# Engineering a nanobody against a Bacillus tail fiber assembly protein

The starting design is a 114-residue nanobody that sits against strands, loops and a short helical stretch of its target, a Bacillus tail fiber assembly protein. All structures and binding effects described here are computed rather than measured.

Target sequence, possibly a single domain: MNISVYFYDEEGEYTHMDMAPLEFDDNGVQILPENSTTEYPPDLSTDPRFSVEAGKWIPQNPKEPYSSEDYKADVQALRAELEAVREEMKALDVSTLASTVQSQGKRISKVDSELIHMNYYLGVAFPNVKHFFTYN

Starting nanobody: DVQLQESGGGLVQAGGSLRLSCAASGSLSDMFKVGWWRQAPGKEREFVARIKRDGTIRLADSVKGRFTISIDSAENTLALQMNRLKPEDTAVYYCFAIDSSEYWGQGTQVTVSS

Computed backbone of the complex, before any changes:
């Protein structure tokens, strides 16, 4: 069984993720590759450094806290996108689509009628041919 | 999300030079960290060089003075200039880029004959 492990260099800087076997020593303590941890790092753009003493990743460039003003702006942007999607979906409105399908259905019925009529006359002219047109 | 493709590998005599390039589908200048690792047959991966967004560069001690790492923002490529190559530099060289995630190339073979 393999698990994800996260590696760091001699200065604690994040380097890469890899898979390692899930292994334990005789005391039940997990065996990890050198300079690795199972602690999930924060956003890698924060330049996380692993502190062996603290057993955790310490971001060197933490991101600005997400403010209530940022949240409100994001919600408003998402609402605007949702409204734009609703306007696009209105062109695909089921009732409009149903009218279009009904109109196309009438056009198809007219074509079917003309093909049935043509099959009849071709069948009279060429009585050994079973079908001239097939359609669904 | 970001695709990386290395080029410029090949066979070279000891003391020679090669220039590796890494083309990216996303802006390398916007990445937090970009660089190179290498892996020789039967050995663990080895750090070679990296550039952070703030322009700071780190090179492995084994390549300092011989290798130079740079970004060409206009061409959106990461380069590794390798001079005074030694047989010990023989490896597959991997480009990497890091933003909130890590991205790796498929590697390019560099072989230095004695």

Numbering is sequential along each chain and follows no antibody scheme. The binder's Lys33 in CDR1 and Arg50, Lys52 and Arg58 in CDR2 form salt bridges with target Glu13. Its framework residues Trp37 and Arg45 meet the target strand from Thr15 to Asp18, while CDR3 lies against target Tyr14, His16, Met17, Leu44 and Ser45. Each mutant is made from and compared with the baseline, the best design so far.

1. With S100G, binding is expected to decrease relative to the baseline. Ser100 in CDR3 only grazes target Asp43, Leu44 and Ser45, so its contacts explain little. The mutant cannot be placed reliably, perhaps because glycine loosens the loop.

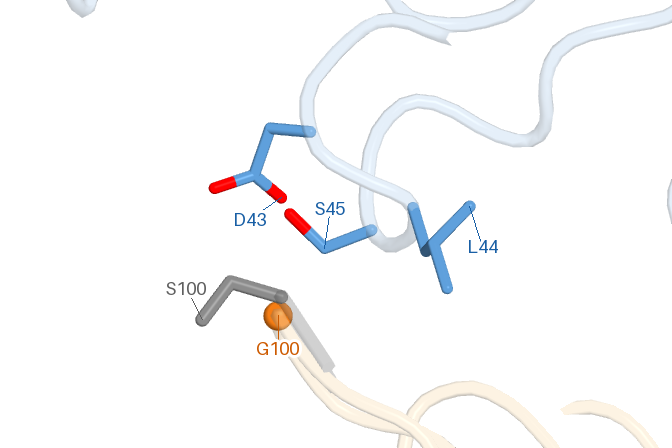
S100G beside target Asp43, Leu44 and Ser45, with the old side chain gray, the new residue orange and target residues blue. Throughout, dashed lines are the polar contacts of just the one model drawn; the text goes by what most predictions agree on, which may be fewer bonds.

2. F32Q, K52R and I98Y together probably bring a loss in predicted affinity. In the baseline, binder Phe32 rests on target Ser45 and Asp47, Lys52 pairs with target Glu13 and Asp47, and Ile98 lies against target Tyr14 and Leu44. No dependable complex emerges, and no single mutation can be blamed.

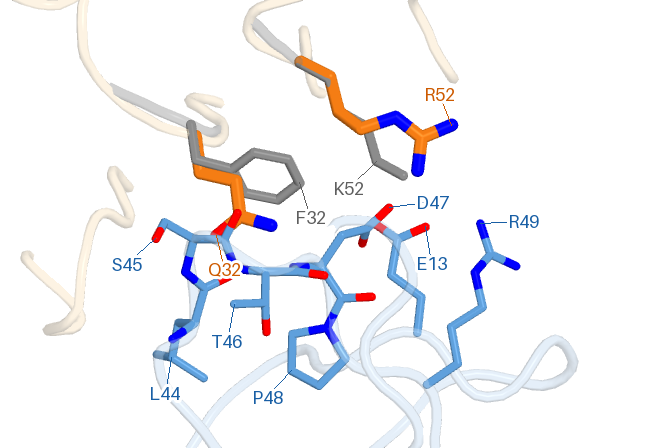
K52R and F32Q, overlaid on the baseline pose, near target Glu13, Ser45, Asp47 and Arg49.

3. Here R58K is predicted to raise binding, and it enters the baseline. Binder Arg58 pairs with target Asp9, Glu11 and Glu13 but lies close to the target's Arg49. Lysine pairs with Asp9 and Glu10 in the same acidic loop, plausibly keeping the attraction while escaping the repulsion.

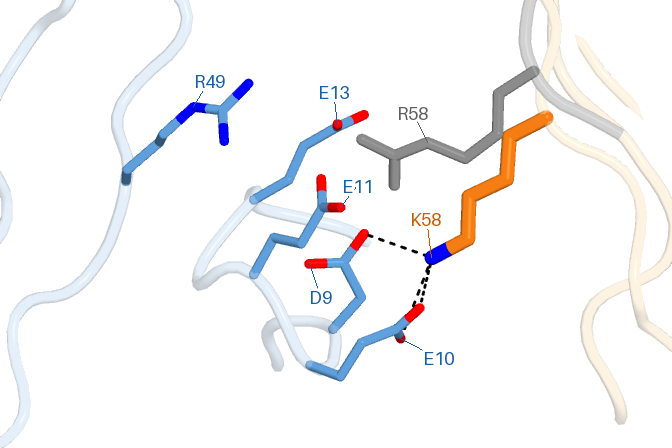
R58K among target Asp9, Glu10, Glu11, Glu13 and Arg49.

4. Once D99K, S100H and S101Y are introduced, binding is expected to increase, and all three are carried forward. In CDR3, Lys99 keeps the backbone hydrogen bond to target Ser45 and adds a salt bridge to target Asp70. His100 retains serine's hydrogen bond to target Asp43 and also fits against target Glu64, Tyr66 and Asp70. Where Ser101 merely brushed target Leu44, tyrosine reaches target Ala77 and Leu78 and hydrogen-bonds to Glu81.

Elsewhere, binder Arg53 gains a salt bridge to target Glu64. The broader interface probably helps, though the credit cannot be divided.

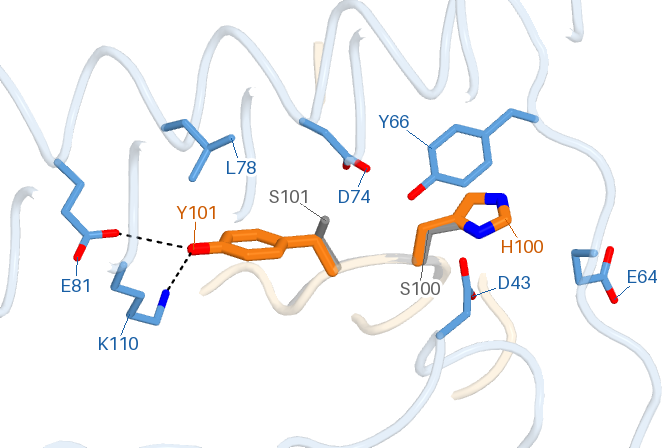
S100H and S101Y near target Asp43, Tyr66, Leu78 and Glu81, with the old binder overlaid on the new pose.

5. The prediction for E102L is a large loss in affinity. Glu102 in CDR3 hydrogen-bonds to target Tyr14 and the backbone of Met17 while resting on His16. Leucine's side chain can make neither bond, which may be why the mutant finds no convincing placement.

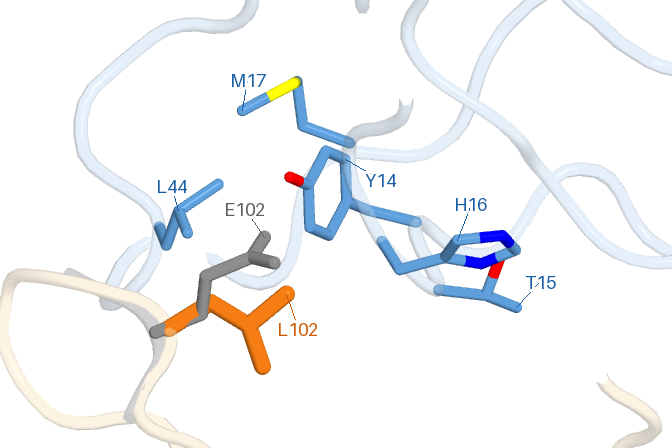
E102L, overlaid on the baseline pose, beside target Tyr14, His16 and Met17.

6. Here R50D, R53V and Y101M sharply lower predicted binding. They remove the binder's positive charges facing target Glu13 and Glu64, along with the hydroxyl that bonds to target Glu81. Aspartate would also be expected to repel Glu13, but the mutant's pose is uncertain and the effects cannot be separated.

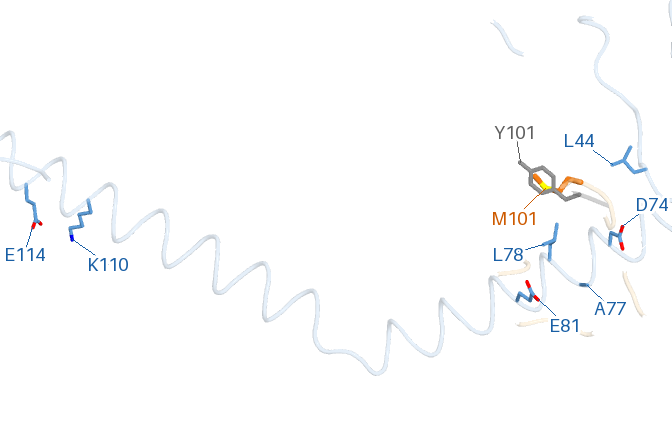
Y101M with target Asp74, Ala77, Leu78 and Glu81.

7. With K58R, Y101W and Y103H, binding is expected to fall far below the baseline. Binder position 58 reverts to the less favored arginine, and CDR3 gives up tyrosines that hydrogen-bond to target Glu81 and Asp74. Any of these could contribute, and no reliable structure shows what the replacements do.

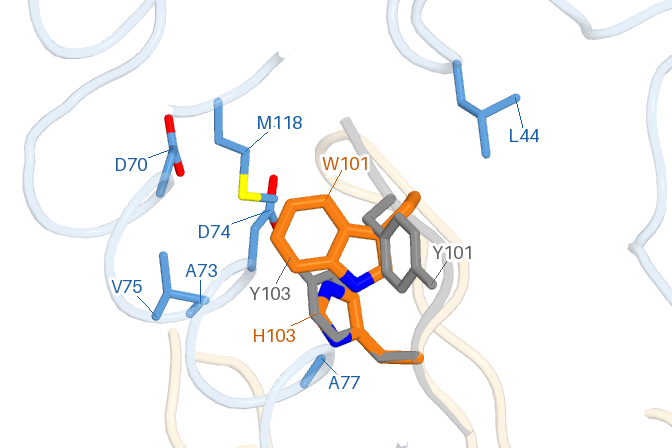
Y101W and Y103H, overlaid on the baseline pose, near target Ala73, Asp74 and Ala77.

8. F32V, I98M and Y101Q read as a gain in predicted affinity, and this mutant becomes the baseline. Binder position 32 shifts from target Asp47 to Ser45, and Met98 stays on target Tyr14 while exchanging Leu44 for Thr15. Gln101 trades tyrosine's contacts for a hydrogen bond to target Asp74, and binder Lys33 gains a salt bridge to target Asp47. The loops may fit better overall, but no mutation is isolated as the cause.

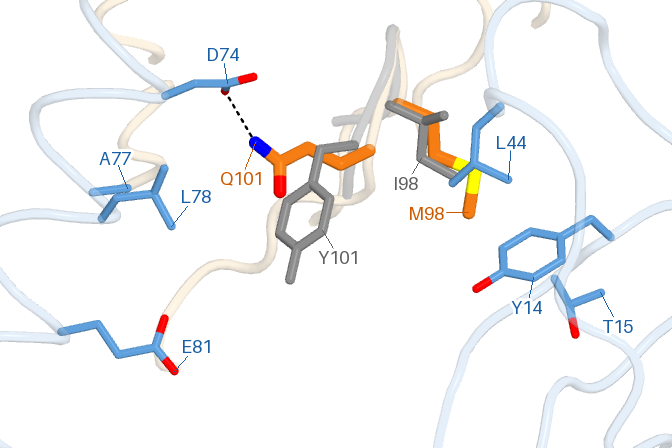
Y101Q and I98M with target Tyr14, Thr15, Leu44 and Asp74.

9. Here R53Q is predicted to lower binding greatly. Arg53 in CDR2 pairs with target Glu64, whereas neutral glutamine finds no lasting partner. The salt bridge from binder Lys99 to target Asp70 and the bond from Gln101 to target Asp74 also disappear, suggesting that the arginine helps seat a wider area.

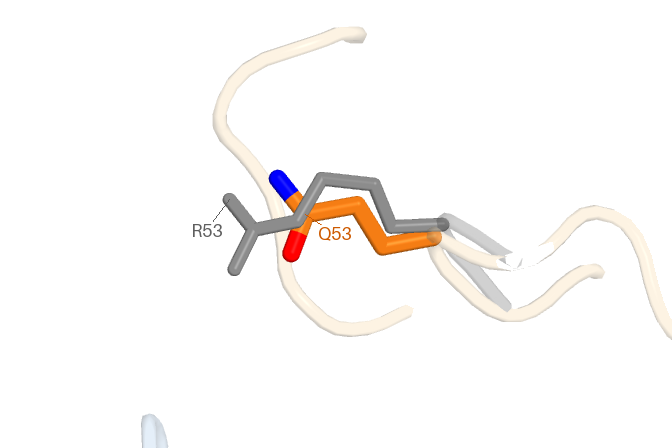
R53Q, with the old binder overlaid on the new pose and no target residue near enough to draw.

10. Once M98Y, H100N and E102I are made, binding is expected to decrease steeply. These CDR3 mutations put a bulky ring by target Tyr14 and Thr15, remove the histidine lodged against target Asp43 and Tyr66, and forfeit glutamate's hydrogen bonds. The complex cannot be modelled with confidence. By analogy with E102L, the last change might suffice.

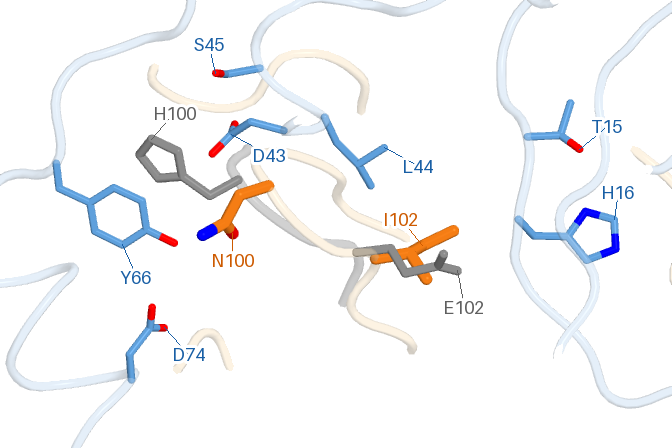
H100N and E102I, overlaid on the baseline pose, near target His16, Asp43 and Tyr66.

11. On the present baseline, the prediction for E102L is again a large loss in affinity. Binder Glu102 still bonds to target Tyr14 and the Met17 backbone, and the leucine mutant has no well-defined pose. The changes around it apparently cannot compensate.

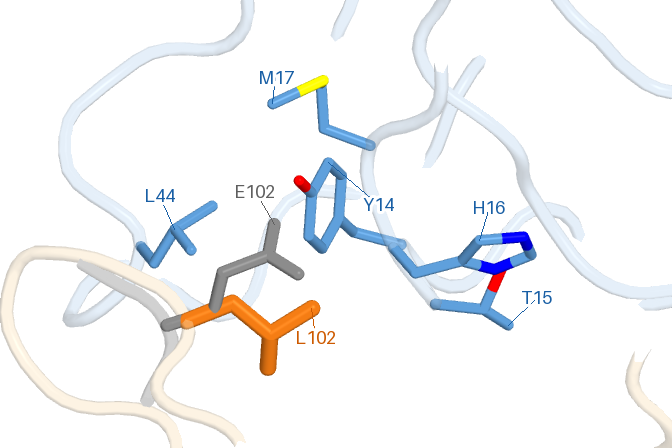
E102L, overlaid on the present baseline pose, beside target Tyr14, His16 and Met17.

12. Here R50Y strongly lowers computed binding. Tyrosine is large and polar but uncharged, so it cannot reproduce the salt bridge from binder Arg50 to target Glu13. That loss is a likely cause, although the mutant yields no trustworthy complex to inspect.

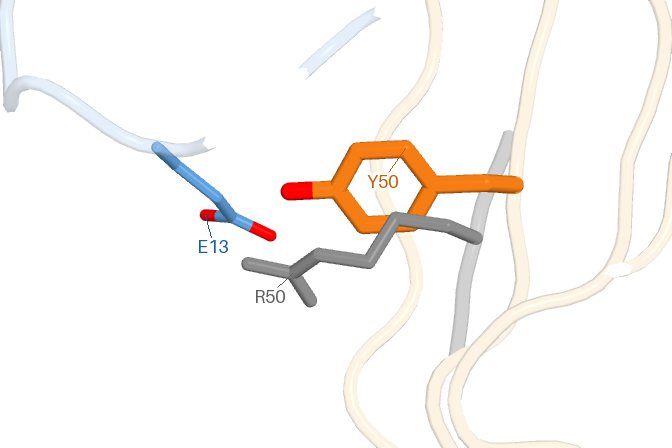
R50Y beside target Glu13.

13. With R53F, Q101R and E102R, a large decrease in binding is expected. The binder loses the side chains that engage target Glu64, Asp74, Tyr14 and Met17, and its placement becomes uncertain. Although this target surface is acidic, new arginines in CDR3 do not appear to replace specific pairings.

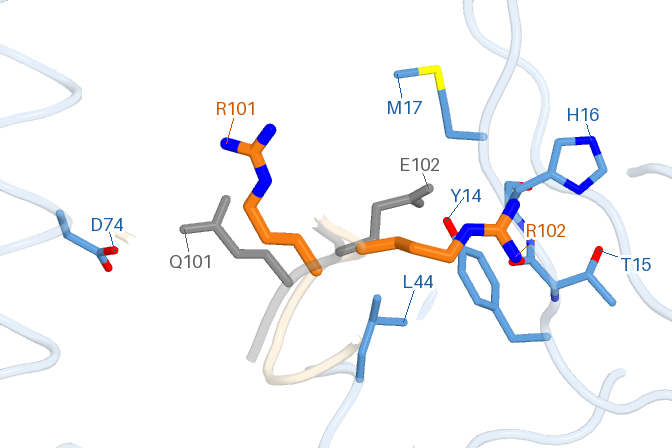
E102R and Q101R, overlaid on the baseline pose, near target Tyr14, Met17 and Asp74.

14. Q101S probably makes no real difference to predicted affinity, and the baseline keeps glutamine. Binder Gln101 hydrogen-bonds to target Asp74, while the shorter serine only skims Asp74 and Leu44. That bond alone therefore seems to be worth little.

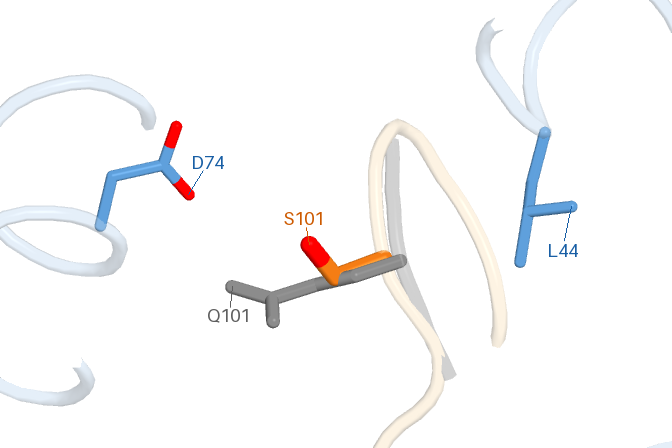
Q101S with target Leu44 and Asp74.

15. Here R50H is predicted to weaken binding severely. Histidine, shorter than arginine and mostly neutral, loses the salt bridge to target Glu13 and makes no persistent contact. Binder Lys33 and Lys52 also lose their bridges to target Asp47, so Arg50 may support the surrounding charge network.

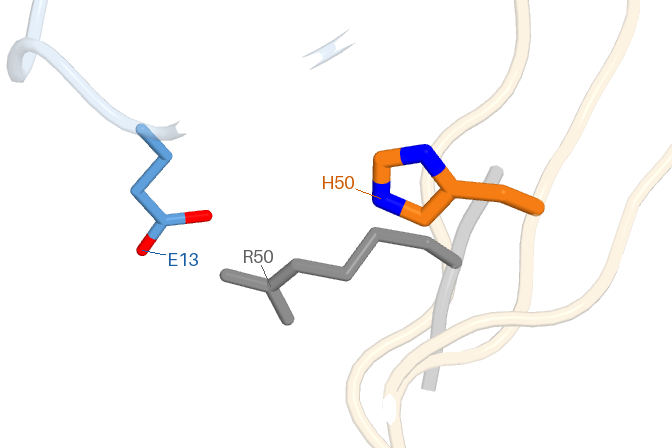
R50H beside target Glu13.

16. Once Q101H is introduced, binding is expected to increase, and the mutation joins the baseline. Binder His101 keeps the hydrogen bond to target Asp74 and adds another to target Tyr66. Linking these residues may be what distinguishes it from glutamine and serine. Shifts elsewhere could also matter: binder Asp1 engages target Ala73 and Ala77, and Lys58 reaches target Glu11, although His100 loses a backbone bond to target Leu44.

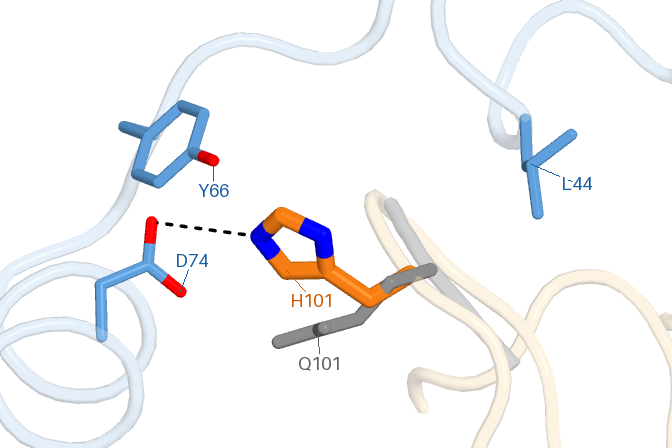
Q101H with target Leu44, Tyr66 and Asp74.

17. V32T, R50S and Y103D point to a large loss in predicted affinity. In the baseline, binder Val32 rests on target Ser45, Arg50 pairs with target Glu13, and Tyr103 hardly meets target Asp74. The mutant has no reliable pose. Earlier results make the missing arginine a suspect, though an aspartate near Asp74 could add repulsion.

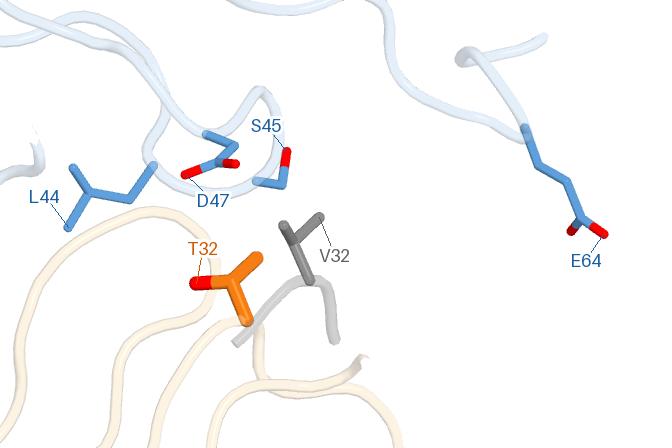
V32T with target Leu44, Ser45, Asp47 and Glu64.

18. Here R53L greatly lowers predicted binding. Like glutamine, leucine cannot form the salt bridge to target Glu64 and holds no stable contact. Binder Asp1 also lets go of target Ala73 and Ala77, and Lys58 of target Glu11. With polar and nonpolar replacements both disfavored, arginine's charge and reach probably matter.

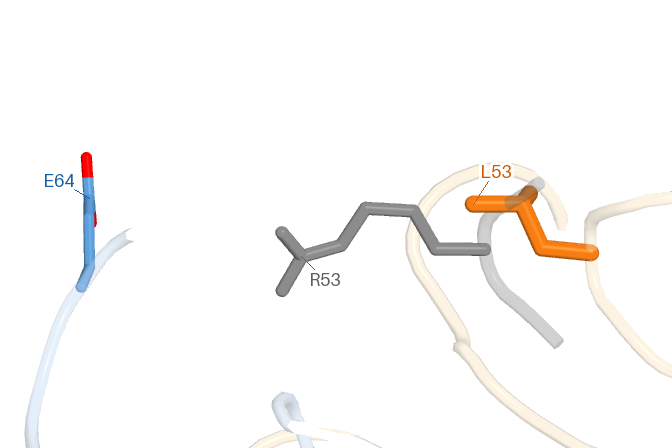
R53L with target Glu64.

The best design overall is mutant 16, which carries F32V, R58K, I98M, D99K, S100H and S101H relative to the start. It is predicted to bind far better than the starting nanobody, and its interface is modelled with confidence.

Final sequence: DVQLQESGGGLVQAGGSLRLSCAASGSLSDMVKVGWWRQAPGKEREFVARIKRDGTIKLADSVKGRFTISIDSAENTLALQMNRLKPEDTAVYYCFAMKHHEYWGQGTQVTVSS

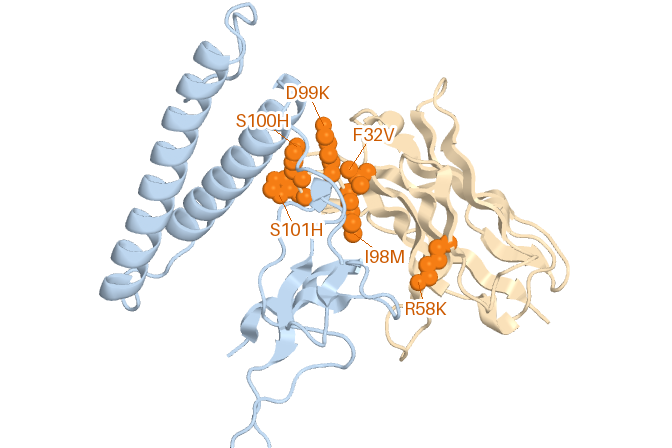
The final complex, with the target pale blue, the binder pale orange and side chains that differ from the start as orange spheres.

For this target, the predictions favor long, positively charged side chains facing its acidic residues. The clearest cases are binder Arg50 against target Glu13 and binder Arg53 against target Glu64. The binder's Lys33 and Lys52 share in this network, and lysine is preferred to arginine at position 58. Binder position 102 instead favors glutamate, which hydrogen-bonds to target Tyr14 and the Met17 backbone, beside the framework contacts of Trp37 and Arg45.

Binder position 101 is more tolerant, with histidine favored between target Tyr66 and Asp74. The binder's Lys99 and His100, which meet target Asp70, and its nonpolar Val32 and Met98 are supported only as parts of combinations. The predictions argue against glycine at binder position 100 and, most strongly, against removing or reversing the charge at positions 50, 53 or 102.